An antibody Fv against a Verrucomicrobiota Mrr-like N-terminal domain

The starting design was a 220-residue antibody Fv that sat across the helices and strands of its target, a restriction system protein Mrr-like N-terminal domain-containing protein from Verrucomicrobiota. The target sequence may cover only one domain.

Target: MTTLHIDSLVALGAAGDFGLPLDTLLADLRRGRHRSLAQPQCEKALRDLADRSLAAPYESELGVARWRITARGRSALAEEGVG

Starting design: VH: DVQLQESGPSLVKPSQTLSLTCSVTGDLVDLGLWSWIRKFPGNRLEYMGFVDDNGKIYYNPSLKSRISITRDTSKNQYYLDLNSVTTEDTATYYCANFLRGYWGQGTLVTVSA VL: DIVLTQSPATLSVTPGNSVSLSCRASQSVQFLLHWYQQKSHESPRLLIKYATTLASGIPSRFSGSGSGTDFTLSINSVETEDFGMYFCQQLYGANLTFGGGTKLEIK

Modelled complex:
């Protein structure tokens, strides 16, 4: 996993079962060490994580997809030593 | 190599409950997201619901009053119950992995008197 | 619910020619759209993940494009094994939905 993948999973894990919409995740990553991150790069990272079953888009009561870390995503972070 | 296999009756009478089992191999039911989907005559696909890796269930609102999805992680299976069926519930029923897009072979269920 | 409208309903093509299939969503689904192929008597097969990503084992003559509300599945140089039904599916809304399908048939 790249640094962007790890940081994305960490941000999603911090949001718990509530999750984050794409624009909130992007903003969080930009406030960290990905200051010049563009939306297509963030989308690609989410596609990569979903393809590996580490993150998933989930139901939103407001009709906006929210992203959430999966059980596999939490295990992958533990293997990286991030927790 | 994830494989899904549907099992259950091929014929159900109106007003009865349709009950199906999905047996999963090559993955753990408690680690994946697992759905039920049906295809009506005329090639229309309808999402019915799914269970997530925390055991939370999400239903198609049009079915919510009569559908139940459950799982048994010790048997590595998940289940569909559809109550009060009519002939309009005649369809091929599929279990599928929500994220990975793996589908079972499908089982045709006919609702007929 | 998010309605996915596929067009055309039927597309006749001579093998070797290229085609494009359309899927339009009633509201933005961002990039959360899959494409499936279903041949007679078979289960649906995932072709394209998340609008643009070619699924494992799928020939490179298949490609996906689009985002938001307008999506396209392209098949470059159609082969005889490509005939069948094609469905789009969105994963953005609370209720996942499928398009009505496009039948690809030999001309």
């Amino acid at each position: 996993m790249t640094t962007l993948h790890i940081d994305s999973l960490v941000a999603l894990g911090a949001a718990g079962d509530f999750g984050l919409p794409l624009d909130t995740l992007l903003a969080d990553l930009r406030r960290g060490r990905h200051r010049s991150l563009a939306q297509p790069q963030c989308e690609k990272a989410l596609r990569d994580l979903a393809d590996r079953s580490l993150a998933a888009p989930y139901e939103s009561e407001l009709g906006v997809a929210r992203w959430r870390i999966t059980a596999r995503g939490r295990s992958a972070l533990a293997e990286e030593g991030v927790g | 190599d994830v494989q899904l296999q549907e099992s259950g009756p091929s014929l159900v009478k109106p007003s009865q409950t349709l009950s199906l089992t999905c047996s999963v191999t090559g993955d753990l039911v408690d680690l994946g997201l697992w759905s039920w989907i049906r295809k009506f005559p005329g090639n229309r696909l309808e999402y019915m619901g799914f269970v997530d890796d925390n055991g939370k269930i999400y239903y198609n609102p049009s079915l919510k009053s009569r559908i139940s999805i459950t799982r048994d992680t010790s048997k590595n299976q998940y289940y569909l119950d559809l109550n009060s069926v009519t002939t309009e519930d005649t369809a091929t029923y599929y279990c599928a992995n929500f994220l990975r897009g793996y589908w079972g072979q499908g089982t045709l269920v006919t609702v007929s008197a | 619910d998010i309605v996915l409208t596929q067009s055309p309903a039927t597309l006749s093509v001579t093998p070797g020619n290229s085609v494009s299939l359309s899927c339009r969503a009633s509201q933005s689904v961002q990039f959360l759209l899959h494409w499936y192929q279903q041949k007679s008597h078979e289960s649906p097969r995932l072709l394209i993940k998340y609008a643009t990503t070619l699924a494992s084992g799928i020939p490179s003559r298949f490609s996906g494009s689009g985002s938001g509300t307008d999506f396209t599945l392209s098949i470059n140089s159609v082969e005889t094994e490509d005939f069948g039904m094609y469905f789009c599916q969105q994963l953005y809304g609370a209720n996942l939905t499928f398009g009505g399908g496009t039948k690809l048939e030999i001309k």

Numbering here runs sequentially along each chain, and binder residues are marked VH or VL. VH Asp27 and Asp52 formed salt bridges with target Arg72 and Arg68, while VH Tyr58 lay against target Tyr58 and Glu59. VL CDR-L1 covered target Pro57 and Trp67 and reached the helix carrying Arg47, where VL Lys49 paired with target Asp51. All structures and binding outcomes described here were computed, and none was tested by experiment. Each candidate was compared with the baseline, the best design up to that point.

The first candidate, VL p.Tyr50Val, replaced a CDR-L2 tyrosine that lay against target Arg47 and Ala50 and had a backbone hydrogen bond with Arg47. The result was a large predicted loss. The complex could not be modelled reliably, so the new contacts were unknown. Valine is short and branches close to the backbone, and it may have failed to reach the target helix.

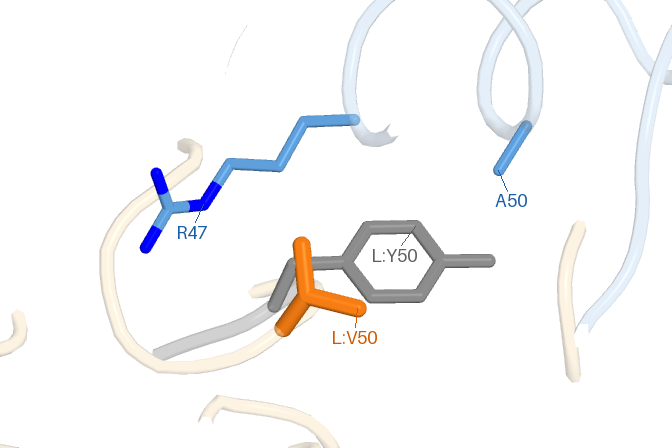
VL p.Tyr50Val, laid onto the earlier design's pose near target Arg47 and Ala50, with the old side chain gray, the new one orange and target residues blue. Dashes in these pictures mark polar contacts in a single prediction; the discussion ignores those that don't recur across predictions.

VL p.Leu32Ser changed a CDR-L1 leucine that rested on target Pro57 and Trp67. This candidate was predicted to bind much more weakly. No dependable binding arrangement emerged. A small, polar serine would probably leave these two greasy rings poorly covered.

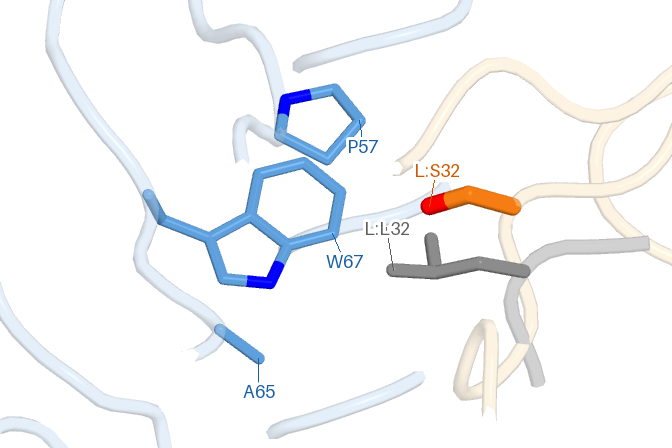
VL p.Leu32Ser with target Pro57, Ala65 and Trp67.

In CDR-H1, VH p.Leu33Val shortened a side chain that only grazed target Ala56 and Tyr58. A large predicted loss followed. The Fv's placement became uncertain, leaving no contacts to interpret. Possibly the leucine was already at the limit of its reach and valine left a gap over the strand.

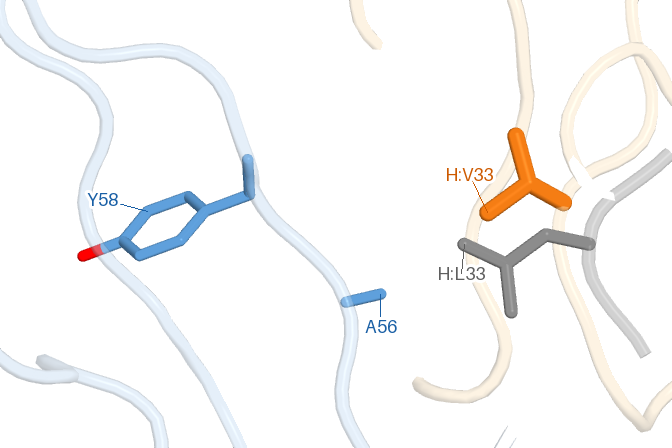
VH p.Leu33Val with target Ala56 and Tyr58.

VH p.Tyr58Lys swapped the CDR-H2 ring lying against target Tyr58 and Glu59 for a flexible, positive side chain. Predicted binding was essentially unchanged, and the baseline stayed. Lysine kept both neighbours and added a salt bridge with Glu59, which may simply have offset the loss of the broad ring.

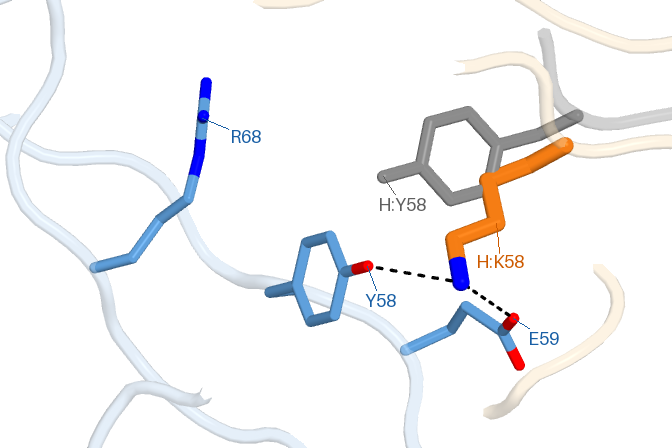
VH p.Tyr58Lys with target Tyr58, Glu59 and Arg68.

VL p.Leu32Phe put an aromatic ring in place of the leucine on target Pro57 and Trp67. The predicted loss was large. Again the modelling settled on no trustworthy complex. Taken with the serine result, this suggested that shape mattered here as well as hydrophobicity, with a rigid ring being too bulky.

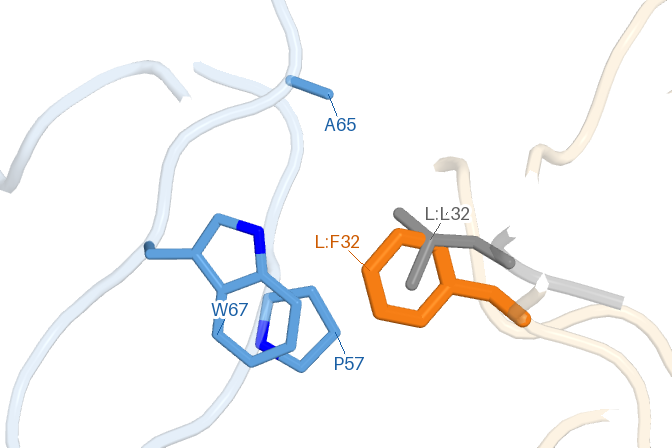
VL p.Leu32Phe with target Pro57, Ala65 and Trp67.

VL p.Leu96Arg altered a CDR-L3 residue that had no consistent contact with the target. The candidate was predicted to bind more tightly and became the baseline. Arginine formed a salt bridge with target Glu59 and a hydrogen bond to the backbone of Pro57, and VL Tyr50 gained contact with Pro57 too. Its length and positive tip probably let it reach polar partners on the strand that leucine could not use.

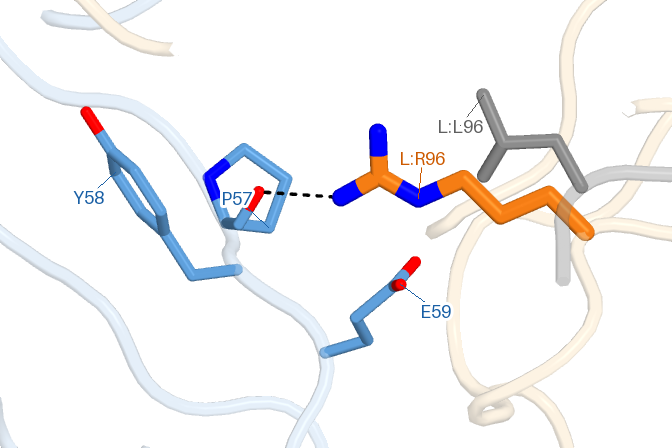
VL p.Leu96Arg with target Pro57, Tyr58 and Glu59.

VL p.Gln30Ile replaced a CDR-L1 glutamine that brushed target Leu22. This gave a predicted loss. Isoleucine made no lasting target contact, VL Phe31 lost target Leu46, and VL Tyr50 lost Pro57. Although a hydrophobic residue might seem to suit Leu22, the shorter, branched side chain apparently missed it and may have shifted the loop.

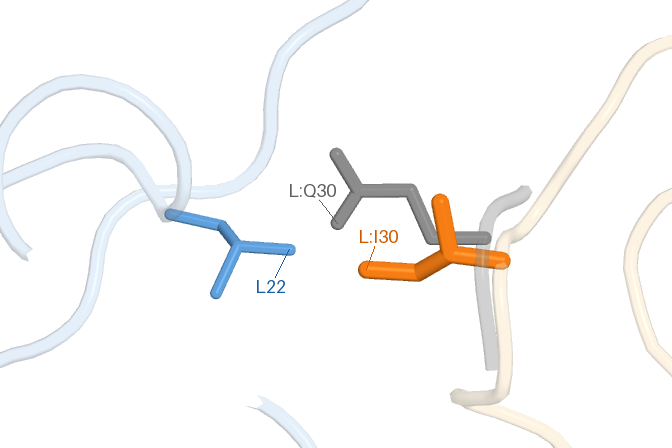
VL p.Gln30Ile with target Leu22.

VH p.Leu33Phe enlarged the CDR-H1 leucine, which in this baseline rested against target Tyr58. It brought a predicted gain and was carried forward alongside VL Arg96. The ring spanned target Ala56, Tyr58 and Thr70, and VH Leu31 came to lie against target Arg72. Phenylalanine likely filled space over the strand that leucine had only partly occupied, which also fitted the valine result.

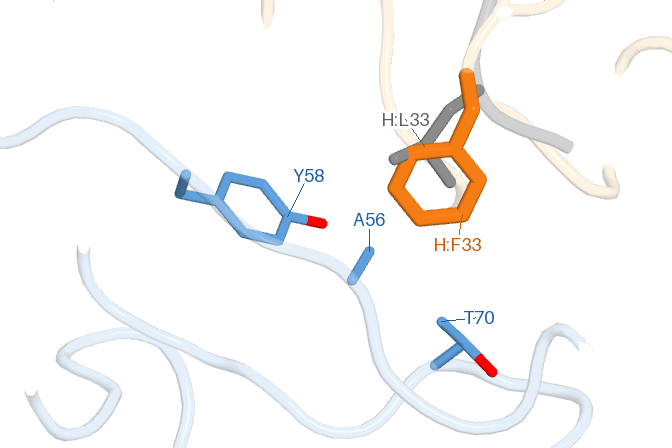
VH p.Leu33Phe with target Ala56, Tyr58 and Thr70.

VL p.Thr53Asp introduced a negative charge at a CDR-L2 position in light contact with target Arg47 and Asp51. The prediction hardly moved, so threonine stayed. Aspartate lay against Arg47 but also close to the negative Asp51, while VL Tyr50 lost target Pro57 and VL Ala94 lost Glu59. Attraction and repulsion may have cancelled on this mixed-charge helix.

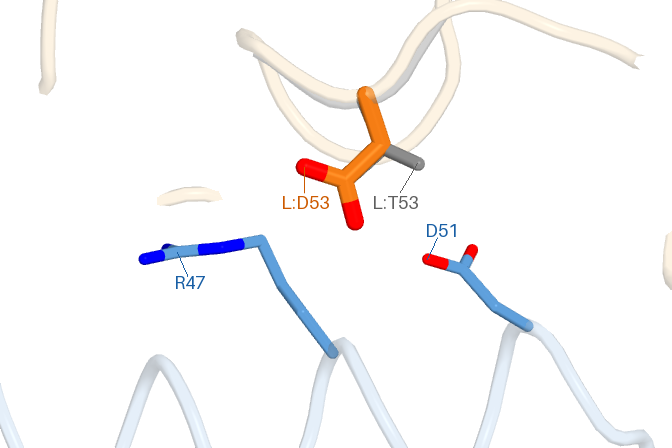
VL p.Thr53Asp with target Arg47 and Asp51.

VH p.Leu31Gln made a polar residue of the CDR-H1 leucine lying along target Arg72. The Fv was predicted to bind more weakly. Glutamine had a backbone hydrogen bond with Arg72 but lacked the leucine's close packing. The nonpolar stem of an arginine can serve as a hydrophobic surface, and leucine probably used it better.

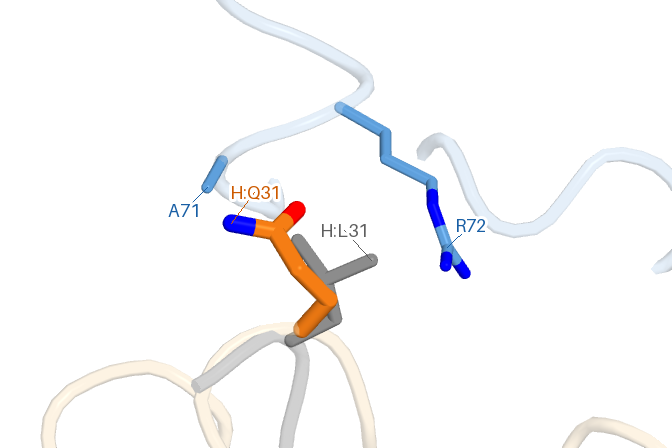
VH p.Leu31Gln with target Ala71 and Arg72.

VH p.Phe33His exchanged the ring covering target Ala56, Tyr58 and Thr70 for a smaller, polar one. The outcome was a large predicted loss. Histidine touched and hydrogen-bonded to target Tyr58 but gave up Ala56 and Thr70. VH Leu31 traded its packing against target Arg72 for a backbone hydrogen bond, and VH Leu99 lost target Ser53. The site seemed to need nonpolar bulk more than a hydrogen bond.

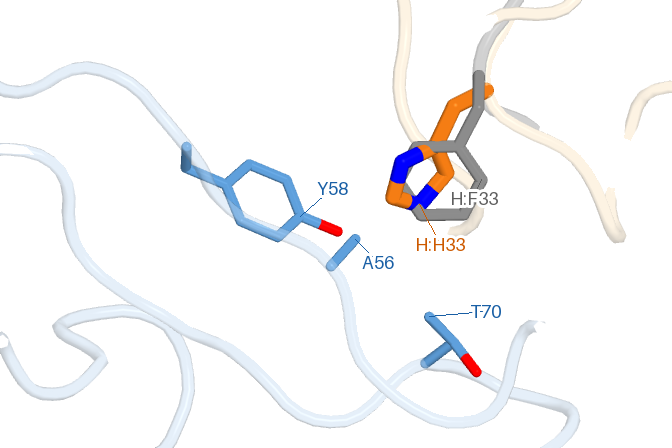
VH p.Phe33His with target Ala56, Tyr58 and Thr70.

VH p.Tyr58Lys was tried again on the current baseline, where the tyrosine still met target Tyr58 and Glu59. Predicted binding came out about level, and the mutation was not kept. This time lysine touched only target Tyr58, with no salt bridge, while VH Leu31 and Leu99 lost their packing against target Arg72 and Ser53. VL Arg96 may already have satisfied Glu59, though the contacts did not explain why the losses cost so little.

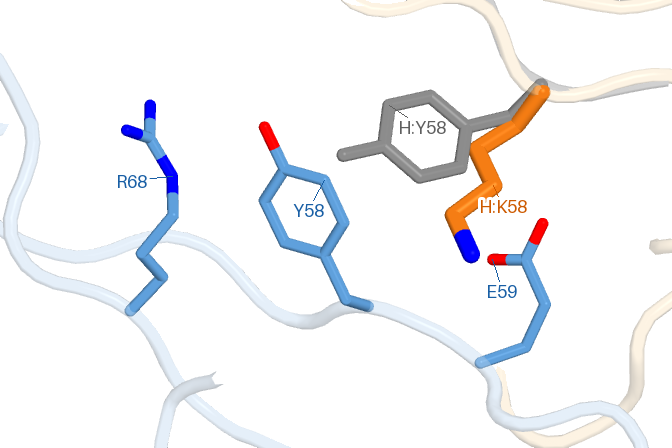
VH p.Tyr58Lys with target Tyr58, Glu59 and Arg68.

VH p.Tyr58Asp placed a short acid at the same position against target Tyr58 and Glu59. A predicted loss resulted. Aspartate made neither of the tyrosine's contacts and sat near the like-charged Glu59, and VH Leu31 exchanged packing for a backbone hydrogen bond with target Arg72. Since lysine had been tolerated, repulsion and short reach were likelier causes than removal of the ring itself.

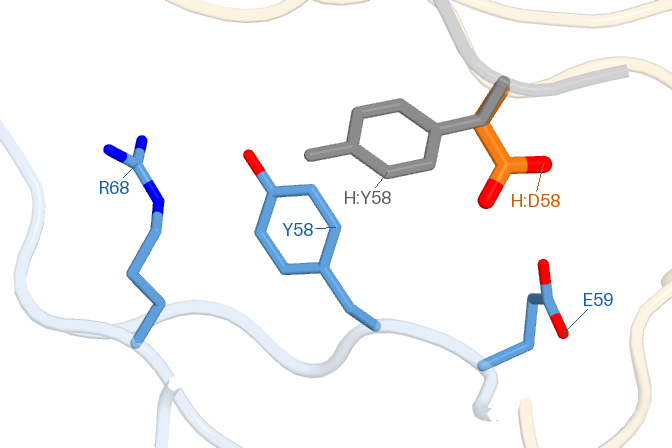
VH p.Tyr58Asp with target Tyr58, Glu59 and Arg68.

VL p.Leu32Tyr brought a hydroxyl-bearing ring to the leucine's site on target Pro57 and Trp67. This candidate was predicted to bind far more weakly. Tyrosine touched target Ala65 and Trp67 and hydrogen-bonded to Trp67, but it left Pro57, and VH Phe50 lost target Tyr58. Like phenylalanine, it was probably too large for the space leucine filled.

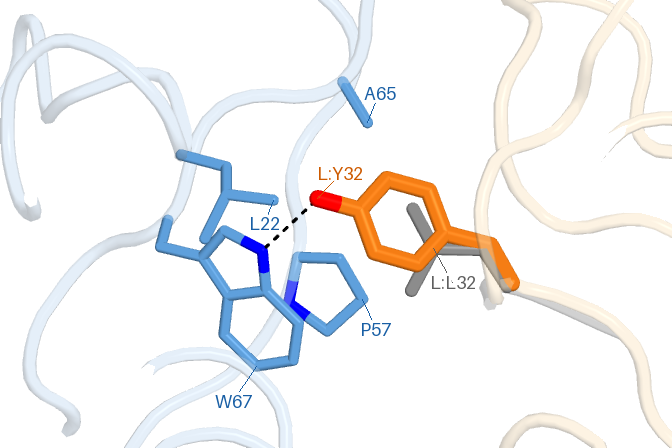
VL p.Leu32Tyr with target Leu22, Pro57, Ala65 and Trp67.

VL p.Gly93Ser added a side chain to a CDR-L3 glycine that just skimmed target Glu59. The change produced a predicted loss. Serine engaged Glu59 no more closely. VL Tyr50 gained a backbone hydrogen bond with target Arg47, but VH Phe33, Phe50 and Asp52 all lost their packing against target Tyr58. Glycine may have allowed a loop shape that kept both chains seated.

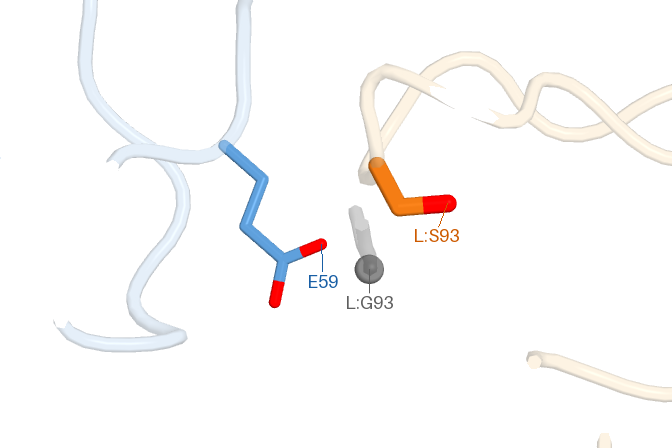
VL p.Gly93Ser with target Glu59.

VL p.Tyr50Leu removed the CDR-L2 ring, which by then touched target Arg47, Ala50, Pro57 and Trp67. The candidate was predicted to bind more tightly, and it became the baseline. Leucine kept only Arg47, while VH Leu99 gained contact with target Ala50. The narrower footprint did not readily explain the gain. Leucine perhaps retained the reach that valine lacked while letting CDR-H3 settle closer to the helix.

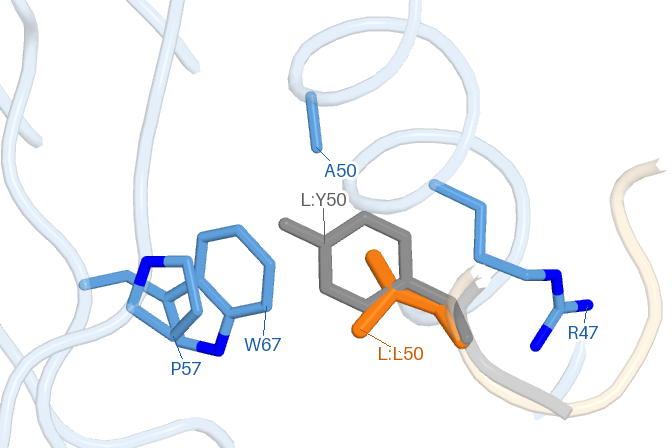
VL p.Tyr50Leu with target Arg47, Ala50, Pro57 and Trp67.

VL p.Gln30Glu put a charge on the glutamine, which now lay against target Leu22. There was no appreciable predicted change, and glutamine was retained. Glutamate kept the Leu22 contact. The two have nearly the same shape, so together with the isoleucine result this suggested that reach mattered more than charge.

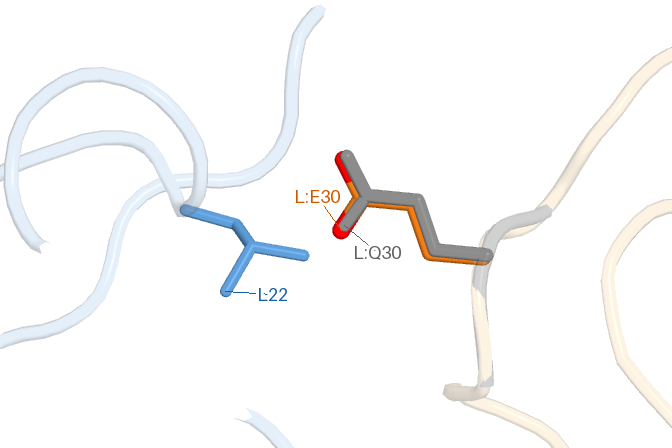
VL p.Gln30Glu with target Leu22.

VH p.Leu99Ile moved the branch point of a CDR-H3 side chain that contacted target Ala50, Ser53 and Ala56. Binding was predicted to be weaker. Isoleucine kept Ser53 and Ala56 but lost Ala50, and the neighbouring VH Arg100 lost its hydrogen bond to target Ser53. Branching next to the backbone probably fitted this spot less well.

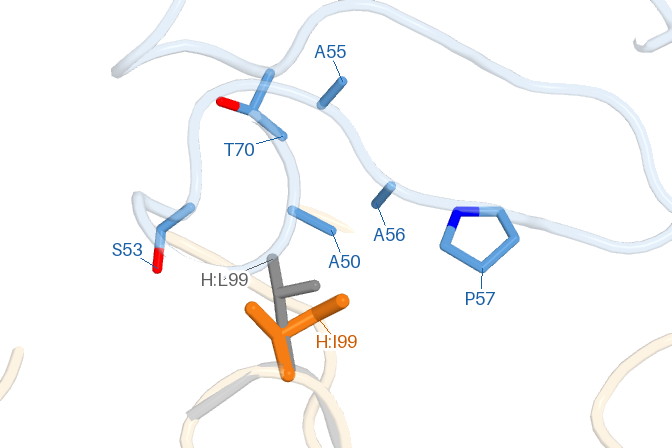
VH p.Leu99Ile with target Ala50, Ser53, Ala55, Ala56, Pro57 and Thr70.

The best design overall carried VH p.Leu33Phe and VL p.Tyr50Leu/p.Leu96Arg. It represented a large predicted gain over the start, and its interface was modelled with confidence.

Final design: VH: DVQLQESGPSLVKPSQTLSLTCSVTGDLVDLGFWSWIRKFPGNRLEYMGFVDDNGKIYYNPSLKSRISITRDTSKNQYYLDLNSVTTEDTATYYCANFLRGYWGQGTLVTVSA VL: DIVLTQSPATLSVTPGNSVSLSCRASQSVQFLLHWYQQKSHESPRLLIKLATTLASGIPSRFSGSGSGTDFTLSINSVETEDFGMYFCQQLYGANRTFGGGTKLEIK

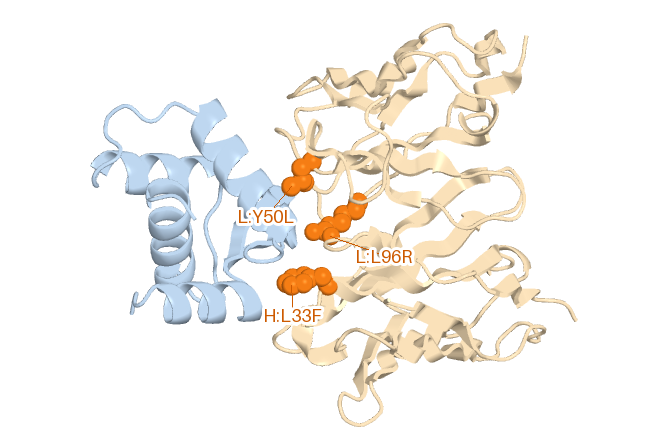
The whole final complex, with the target pale blue, the binder pale orange and the side chains that differ from the start as orange spheres.

The predictions favored a binder that covered the target's Ala56 to Glu59 strand with well-fitted nonpolar side chains and met the surrounding charges with opposite ones. That meant a large hydrophobic ring at VH 33, against target Ala56 and Thr70, and arginine at VL 96, reaching target Glu59 and the Pro57 backbone. Leucine was preferred at VL 32 for target Pro57 and Trp67, at VL 50 for Arg47, at VH 31 for Arg72, and at VH 99 for Ala50, Ser53 and Ala56. Salt bridges from VH Asp27 to target Arg72, VH Asp52 and Asp53 to Arg68, and VL Lys49 to Asp51 were also present in the final model, though these positions were never varied.

There was some freedom at VH 58 (tyrosine or lysine), VL 30 (glutamine or glutamate) and VL 53 (threonine or aspartate). The predictions argued against valine or isoleucine at VH 33, VH 99, VL 30 and VL 50, wherever each was tried, and against serine or aromatic rings at VL 32. They also disfavored polar replacements at VH 31 and VH 33, aspartate at VH 58 beside target Glu59, and serine in place of VL Gly93.